Q: The target's only tryptophan sits in its tail, at the site a nanobody is meant to recognize. The target is the ECU09_1695 protein from Microsporidia, or possibly one domain of it.

Target sequence: MLPESVSNLYKDLRSVACRFKSPAFGSYFLGKVEDDFKDIKLKSCDGKDERAIERYLEEQGKLLDVLKRQTDIYNMFYDDSSWI

Starting nanobody: QVQLQESGGGLVQPGGSLRLSCAASGFTSTVIAMSWVRQAPGEGREWVSYIISRDGRTYYADSVKGRFTIARDNVKNTLYLLMDSLKSDDTAVYYCARLIVDEDPDYNFPPSMVWGQGTQVTVSS

Predicted structure:
């Protein structure tokens, strides 16, 4: 089973990615978050490969910080008439 | 660098049909969405339709819904707009555009828009 730290980070990533007003950016980042989570399940042998888990936590933790900032920035400039 | 070139515009009578094409060339960053935008004389740009690259979801402006169809051919790297039941209100220059991101090592996914040069569509009796 995947560690609780991985599951909690994944939940936080999904939550932030879902905040994008833009359907295009929202689809991109949510898809990335979901694909990376599916990938760590496979590459870690369901949580058994500790090196893979450590790399995931480090890289996705950085992504979370970026997404928290970028959702606020992109949403400030989003215009419904642009759709993108 | 990515370059976009539209084609397929022209003069058509009301009720007619046209197919616009947008060929992309060059090396590409990650494409987030592909779109058609039009601009009539003396007016601002109006988004017509777009398609999400990851899952293929399509969106249409109410003014064209049911008459226009956006489609893509990923092998030919070409975006299409199939326009049926054309009206004089559809007269405009039609541009294709791509929303792209460049991934970088600092996780600063800067977005940019790449635009074609446009193709004229004229609907007149």

How do the two meet?

A: All structures and binding effects here are computed predictions, with nothing measured in a laboratory. Numbering runs sequentially along each chain and follows no antibody scheme. The binder's loops, CDR1 to CDR3, cover helices bearing target Phe25, Tyr28, Phe29 and Tyr74, while its framework Trp47 helps hold the tail, which ends in target Trp83 and Ile84. Each mutant is compared with the parent sequence, meaning the best design so far.

Q: Assess whether I52M damages binding to the target.

A: It does; predicted binding suffers. Ile52 in CDR2 rests against target Ala24, and with methionine the complex cannot be placed reliably. A longer, unbranched chain may fit poorly there.

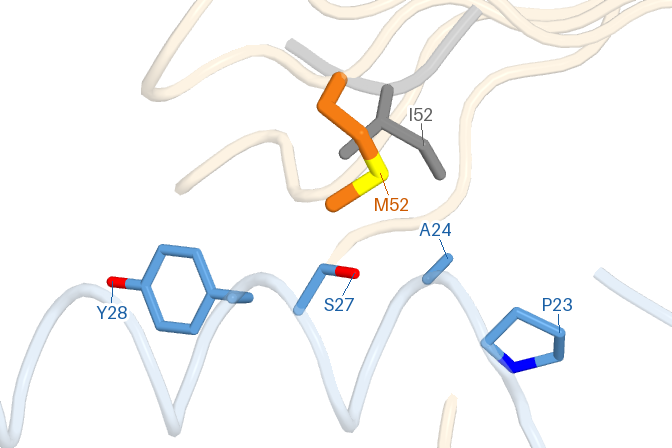
I52M near target Pro23 and Ala24, with the old side chain gray, the new one orange and target residues blue. Only one of the repeated predictions is pictured each time, with dashes for its possible hydrogen bonds; a bond that most other predictions lack is treated as absent in the text.

Q: Is the I32Y mutant predicted to bind more strongly?

A: No, it is predicted to bind more weakly. Ile32 in CDR1 lies against target Ala24 and Tyr28. The mutant has no dependable arrangement, perhaps because tyrosine is too bulky.

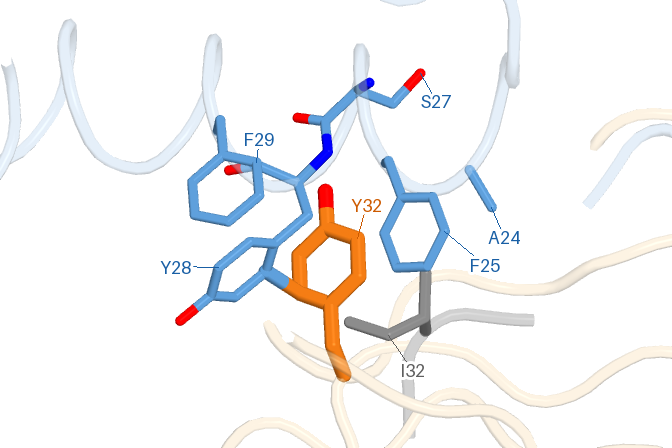
I32Y beside target Ala24, Phe25 and Tyr28.

Q: Does S29G+I32L enhance binding?

A: No, modelled binding is essentially unaltered. Binder position 29, in CDR1, makes no lasting contact either way. Leu32 keeps isoleucine's partners and adds target Phe25, while binder Val101 loses target Tyr28. The parent sequence stays.

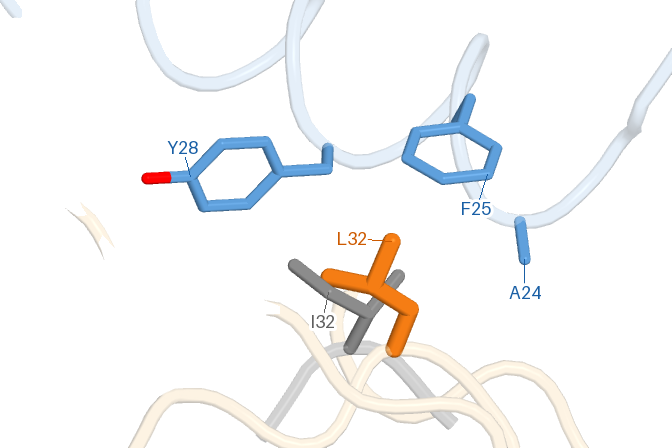
I32L with target Ala24, Phe25 and Tyr28.

Q: Is A33T a neutral change as far as binding goes?

A: Yes, it is predicted to be neutral, and it is not kept. Ala33 in CDR1 contacts target Ile84, whereas threonine only grazes target Ala24. Binder Ser35 gains target Trp83, but binder Trp47 stops leaning on target Ser82.

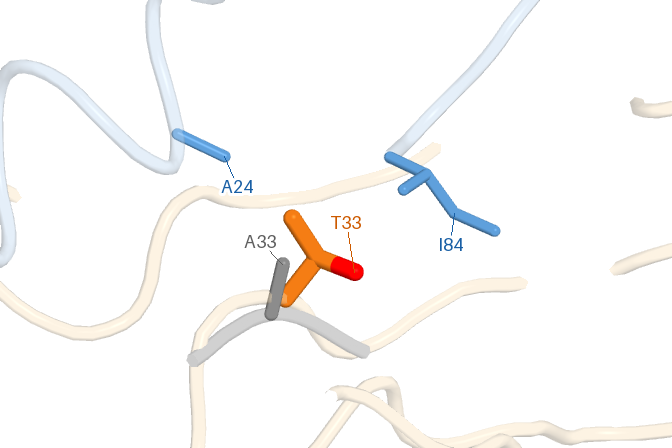
A33T near target Ala24 and Ile84.

Q: Assess whether D55L damages binding.

A: It does; computed binding suffers. Asp55 in CDR2 only brushes target Ser27, yet the leucine mutant has no reliable placement. So faint a contact does not explain the loss.

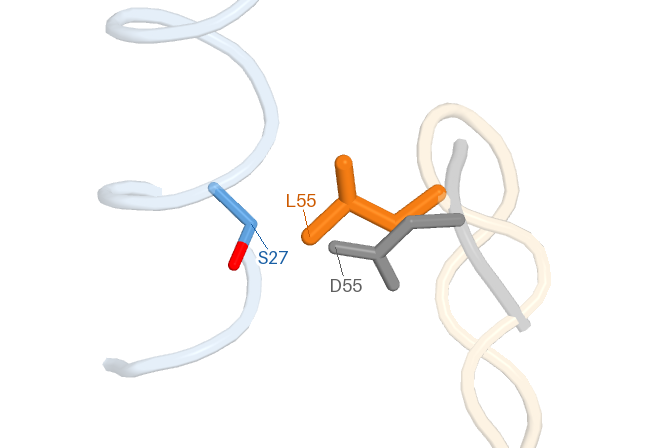
D55L beside target Ser27.

Q: Is F109Y+P110V predicted to bind more strongly?

A: No, the prediction is comparable, so neither mutation is kept. In CDR3, Tyr109 retains phenylalanine's contact with target Phe29 and its backbone hydrogen bond to target Tyr74, adding target Leu63 and Val66. Val110 loses proline's light touch on Tyr74. Target Tyr28 trades binder Val101 and Glu103 for Arg54, and binder Asn108 gains a hydrogen bond to target Arg69, so gains and losses may cancel.

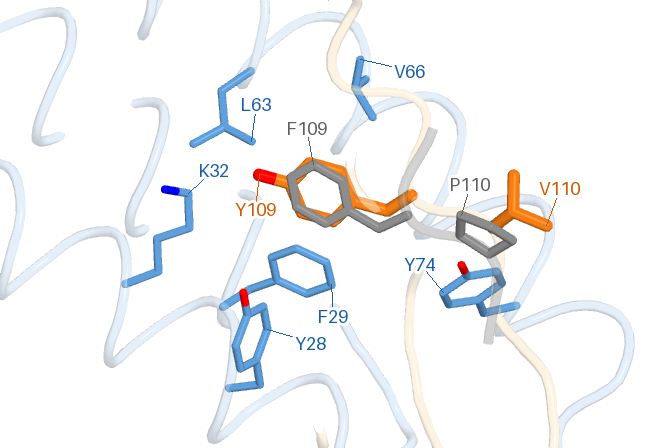
F109Y+P110V with target Phe29, Leu63, Val66 and Tyr74.

Q: Does I32Y+Y107F enhance binding?

A: No, it reduces predicted binding and leaves the arrangement uncertain. In the parent sequence, Tyr107 of CDR3 lies along target Lys62, Leu63 and Val66. I32Y is unfavorable alone, so the effect of removing Tyr107's hydroxyl is unclear.

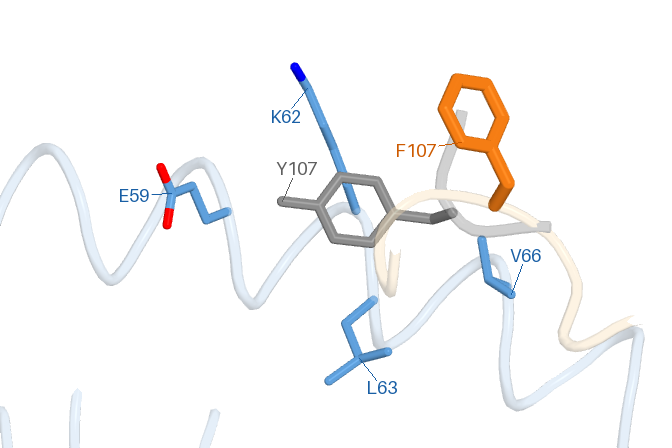
Y107F laid onto the earlier design's pose, near target Lys62, Leu63 and Val66.

Q: Is F109Y+P111W a neutral change?

A: No, it is predicted to be highly beneficial, and it becomes the parent sequence. Trp111 in CDR3 keeps proline's contacts with target Phe25 and Tyr74 and also reaches target Ile84, so its broad ring plausibly bridges helices and tail. Tyr109 keeps target Phe29, adds target Tyr28, Lys32 and Leu63, and loses the backbone bond to Tyr74.

Elsewhere, binder Ser35 and Met113 gain target Trp83, and binder Asn108 bonds to target Arg69. Binder Trp47 lets go of Ile84, and binder Arg54 loses its hydrogen bond to the backbone of target Gly31. Neither mutation appears alone, so the credit belongs to the pair.

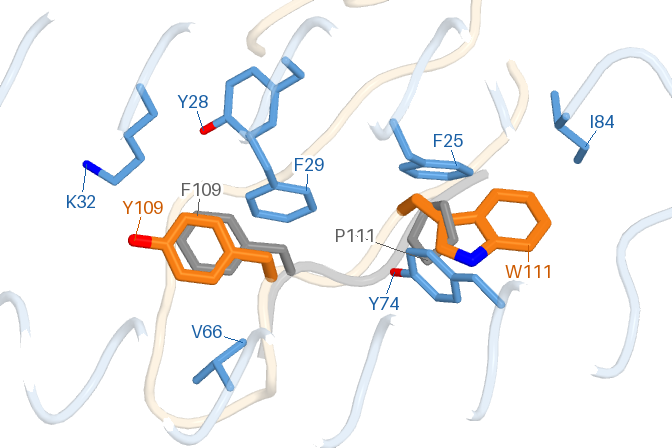
F109Y+P111W among target Phe25, Tyr28, Phe29, Tyr74 and Ile84.

Q: Assess whether I32L+W111F damages binding.

A: It does; modelled binding suffers. Leu32 has the same partners as isoleucine, but Phe111 loses target Ile84. The smaller ring is the likelier cause, and binder Arg54 regaining its bond to target Gly31 does not compensate.

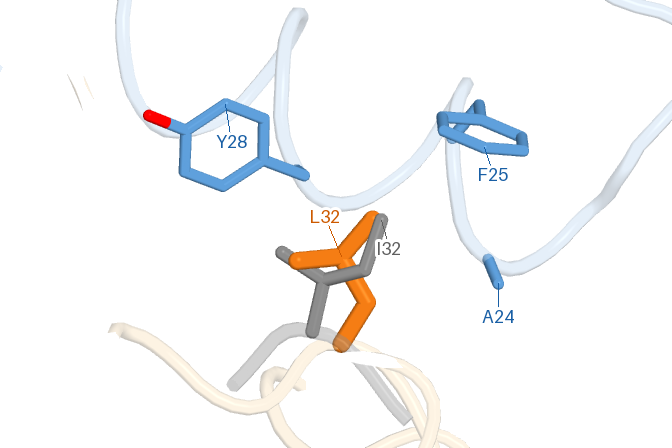
I32L beside target Ala24, Phe25 and Tyr28.

Q: Is R54Y predicted to bind more strongly?

A: No, it is expected to bind more weakly. Arg54 in CDR2 lies against target Gly31 and forms a salt bridge with target Asp35. Tyrosine keeps only the Gly31 contact. The lost charge pair probably outweighs a new hydrogen bond from binder Arg57 to target Ser27.

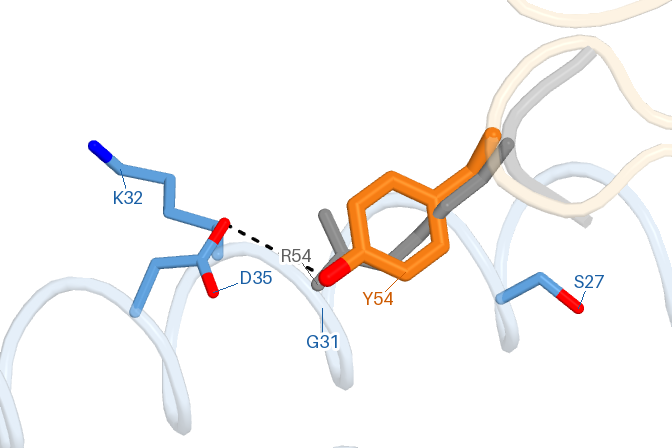
R54Y near target Gly31 and Asp35.

Q: Does S35G+Y109V enhance binding?

A: No, it reduces computed binding. Gly35 in CDR1 scarcely reaches target Trp83, which serine contacts. Val109 meets target Gln70 in place of Tyr28, Phe29, Lys32 and Leu63. Binder Tyr107 and Trp111 gain contacts, but binder Glu103 and Asn108 lose hydrogen bonds. Either smaller residue could be responsible.

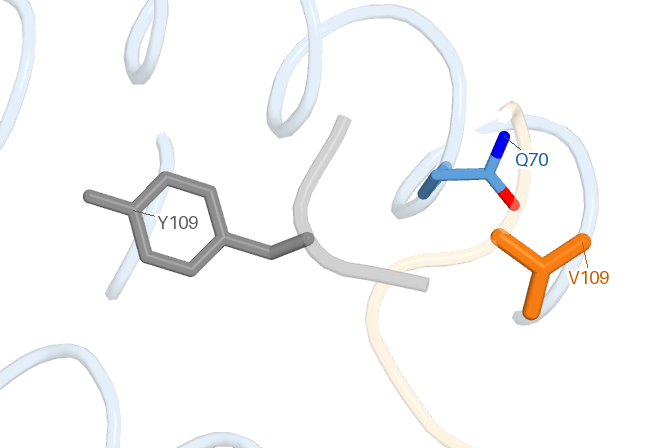
Y109V near target Gln70, with the old binder laid onto the new pose.

Q: Is A33L+R57N neutral for binding?

A: Yes, the prediction is neutral, and the parent sequence stays. Leu33 turns alanine's glancing contacts with target Ala24 and Trp83 into firm ones. Asn57 in CDR2 gives up arginine's faint contacts with target Pro23 and Ser27. Extra packing need not bring a net gain.

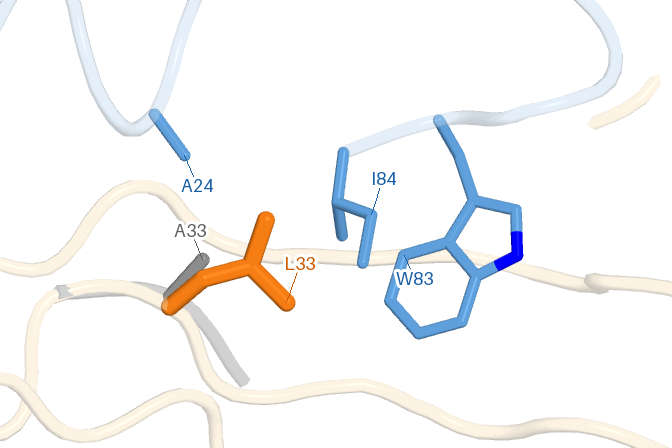
A33L with target Ala24, Trp83 and Ile84.

Q: Assess whether L99D damages binding.

A: It does; predicted binding suffers severely. Leu99 in CDR3 nestles among target Phe25, Trp83 and Ile84, and with aspartate no trustworthy arrangement emerges. Burying a charge among these nonpolar groups probably costs it water without supplying a partner.

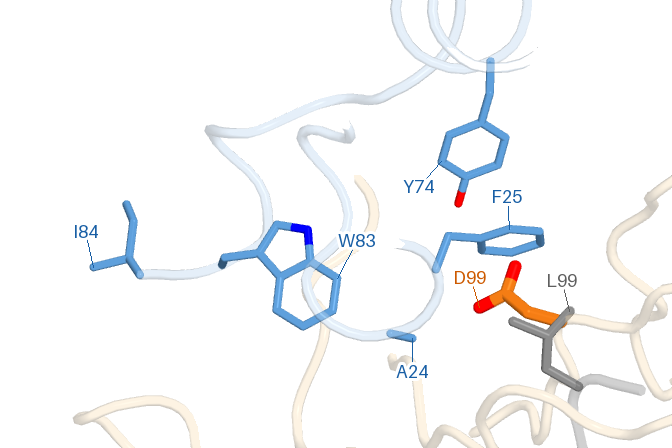
L99D among target Phe25, Trp83 and Ile84.

Q: Is R54T+Y59I predicted to bind more strongly?

A: No, it is modelled as binding more weakly. Thr54 hydrogen-bonds to target Ser27 and contacts target Tyr28, but arginine's salt bridge is gone. In CDR2, Ile59 meets target Trp83 where tyrosine meets target Pro23. The missing bridge is a plausible cause, as with R54Y, though Ile59 may contribute.

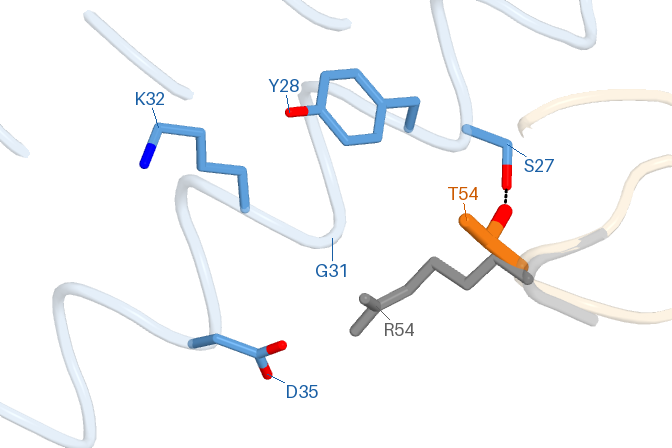
R54T near target Ser27, Tyr28 and Asp35.

Q: Does Y109D enhance binding?

A: No, it sharply reduces predicted binding, and the complex cannot be modelled with confidence. Binder Tyr109 lies against target Tyr28, Phe29, Lys32 and Leu63. Despite the lysine, this patch seems to suit a large ring far better than a short acid.

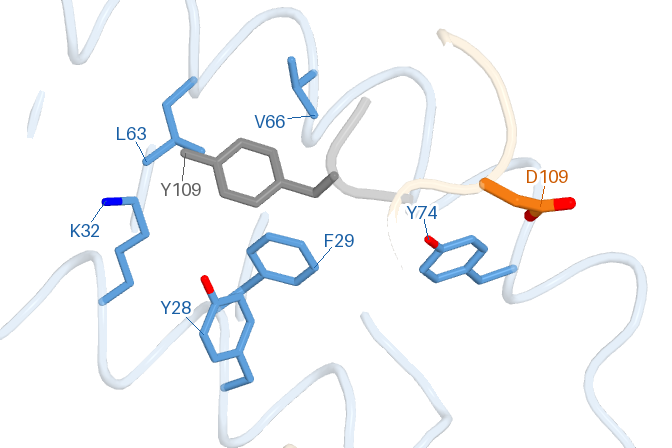
Y109D laid onto the earlier design's pose, near target Tyr28, Phe29, Lys32 and Leu63.

Q: Is R57H+W111F a neutral change?

A: No, it is predicted to be detrimental. His57 loses only arginine's marginal contacts, while Phe111 gains target Phe29 but again misses target Ile84. Binder Ile32 also loses target Phe25, and binder Asn108 its bond to target Arg69. Both Phe111 mutants fall short, which suggests that tryptophan's reach matters.

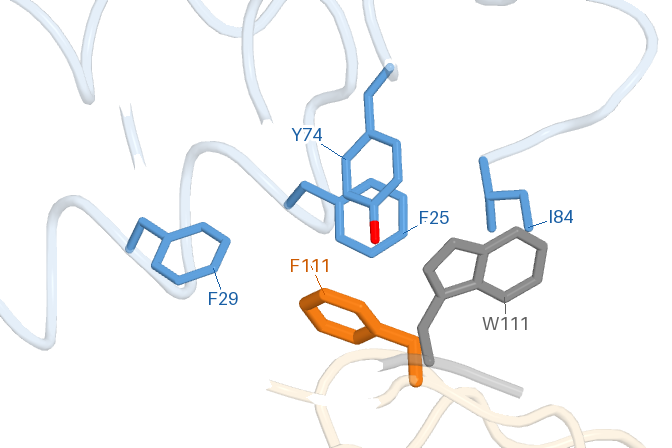
W111F with target Phe25, Phe29, Tyr74 and Ile84.

Q: Assess whether L99F+W111V damages binding.

A: It does; binding is expected to suffer. Phe99 keeps target Trp83 and Ile84 but loses target Phe25, while Val111 keeps only Phe25. Neither now links helix to tail, which may outweigh new hydrogen bonds from binder Tyr50, Asp55 and Asn108.

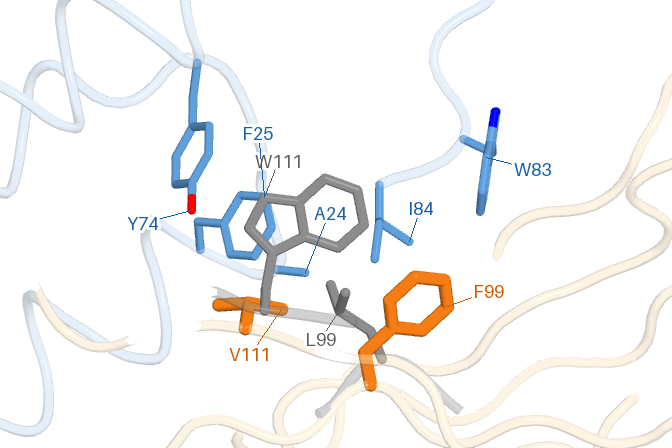
L99F+W111V among target Phe25, Tyr74, Trp83 and Ile84.

Q: Is M113I predicted to bind more strongly?

A: Yes, it is predicted to bind more strongly, and it becomes the parent sequence. Either residue at this CDR3 position contacts target Trp83 and Ile84, but binder Ala97 now meets Trp83 too. The stiffer, branched isoleucine may seat the tail more snugly.

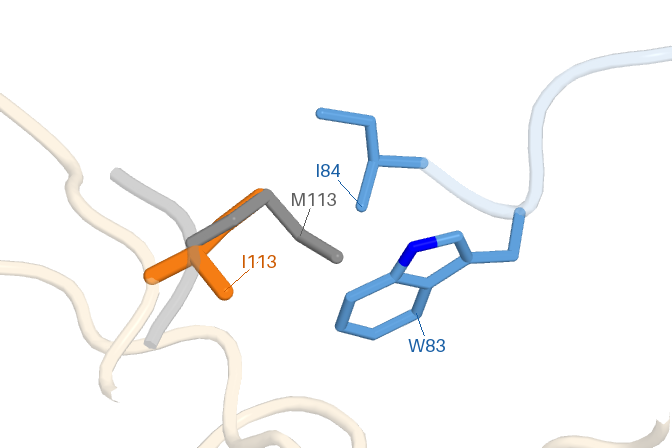
M113I beside target Trp83 and Ile84.

Q: Does S29G+I52L enhance binding?

A: Yes, it enhances modelled binding, and both mutations are kept. Gly29, like serine, has no persistent target contact, and Leu52, like isoleucine, rests against target Pro23 and Ala24. The contacts do not explain the gain or show which mutation supplies it.

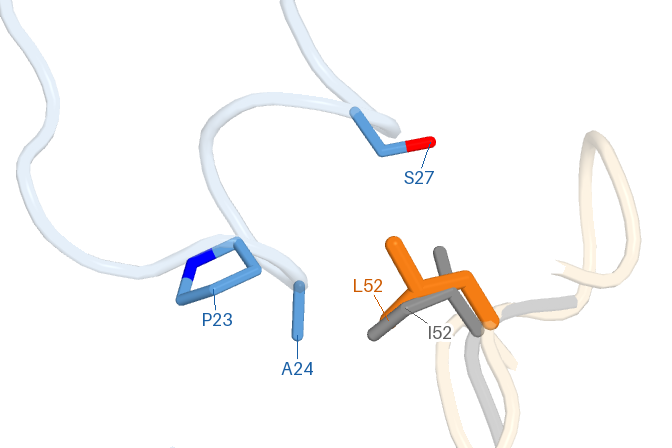
I52L near target Pro23, Ala24 and Ser27.

Q: Which design comes out best overall?

A: The one carrying S29G+I52L+F109Y+P111W+M113I. It is predicted to bind far better than the starting nanobody, and its interface is modelled with confidence.

Final sequence: QVQLQESGGGLVQPGGSLRLSCAASGFTGTVIAMSWVRQAPGEGREWVSYILSRDGRTYYADSVKGRFTIARDNVKNTLYLLMDSLKSDDTAVYYCARLIVDEDPDYNYPWSIVWGQGTQVTVSS

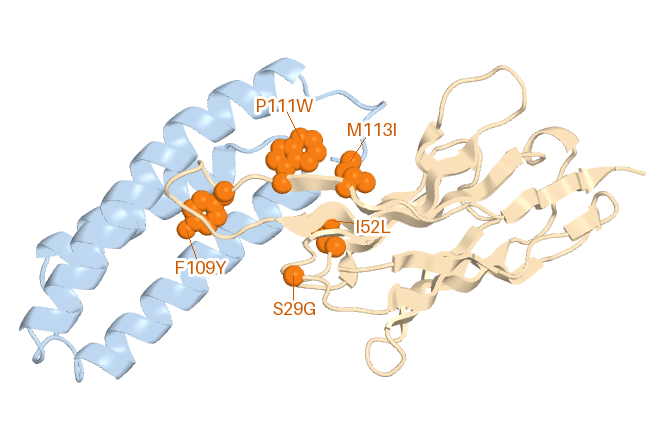
The whole final complex, with the target pale blue, the binder pale orange and side chains that differ from the start as orange spheres.

Q: What does this target want from a binder?

A: The predictions favor nonpolar side chains that touch its helices and tail together. Binder Leu99 and Trp111 both link target Phe25 to Ile84, and in the final design Trp111 also hydrogen-bonds to target Tyr74. Target Trp83 is cradled by binder residues including Ser35, Val37, Trp47, Tyr50, Ala97 and Ile113, with isoleucine preferred to methionine at that last position.

Along the helices, they favor an aromatic ring at binder position 109, against target Phe29 and Leu63, and branched aliphatic residues at binder positions 32 and 52, near target Ala24. Polar contacts complete the interface: binder Arg54 pairs with target Asp35, binder Glu103 with target Tyr28, and binder Asn108 with target Arg69.

The predictions weigh most heavily against aspartate at binder position 99 or 109. They also disfavor tyrosine at 32, methionine at 52, leucine at 55, giving up the arginine at 54, and designs that shrink the tryptophan at 111.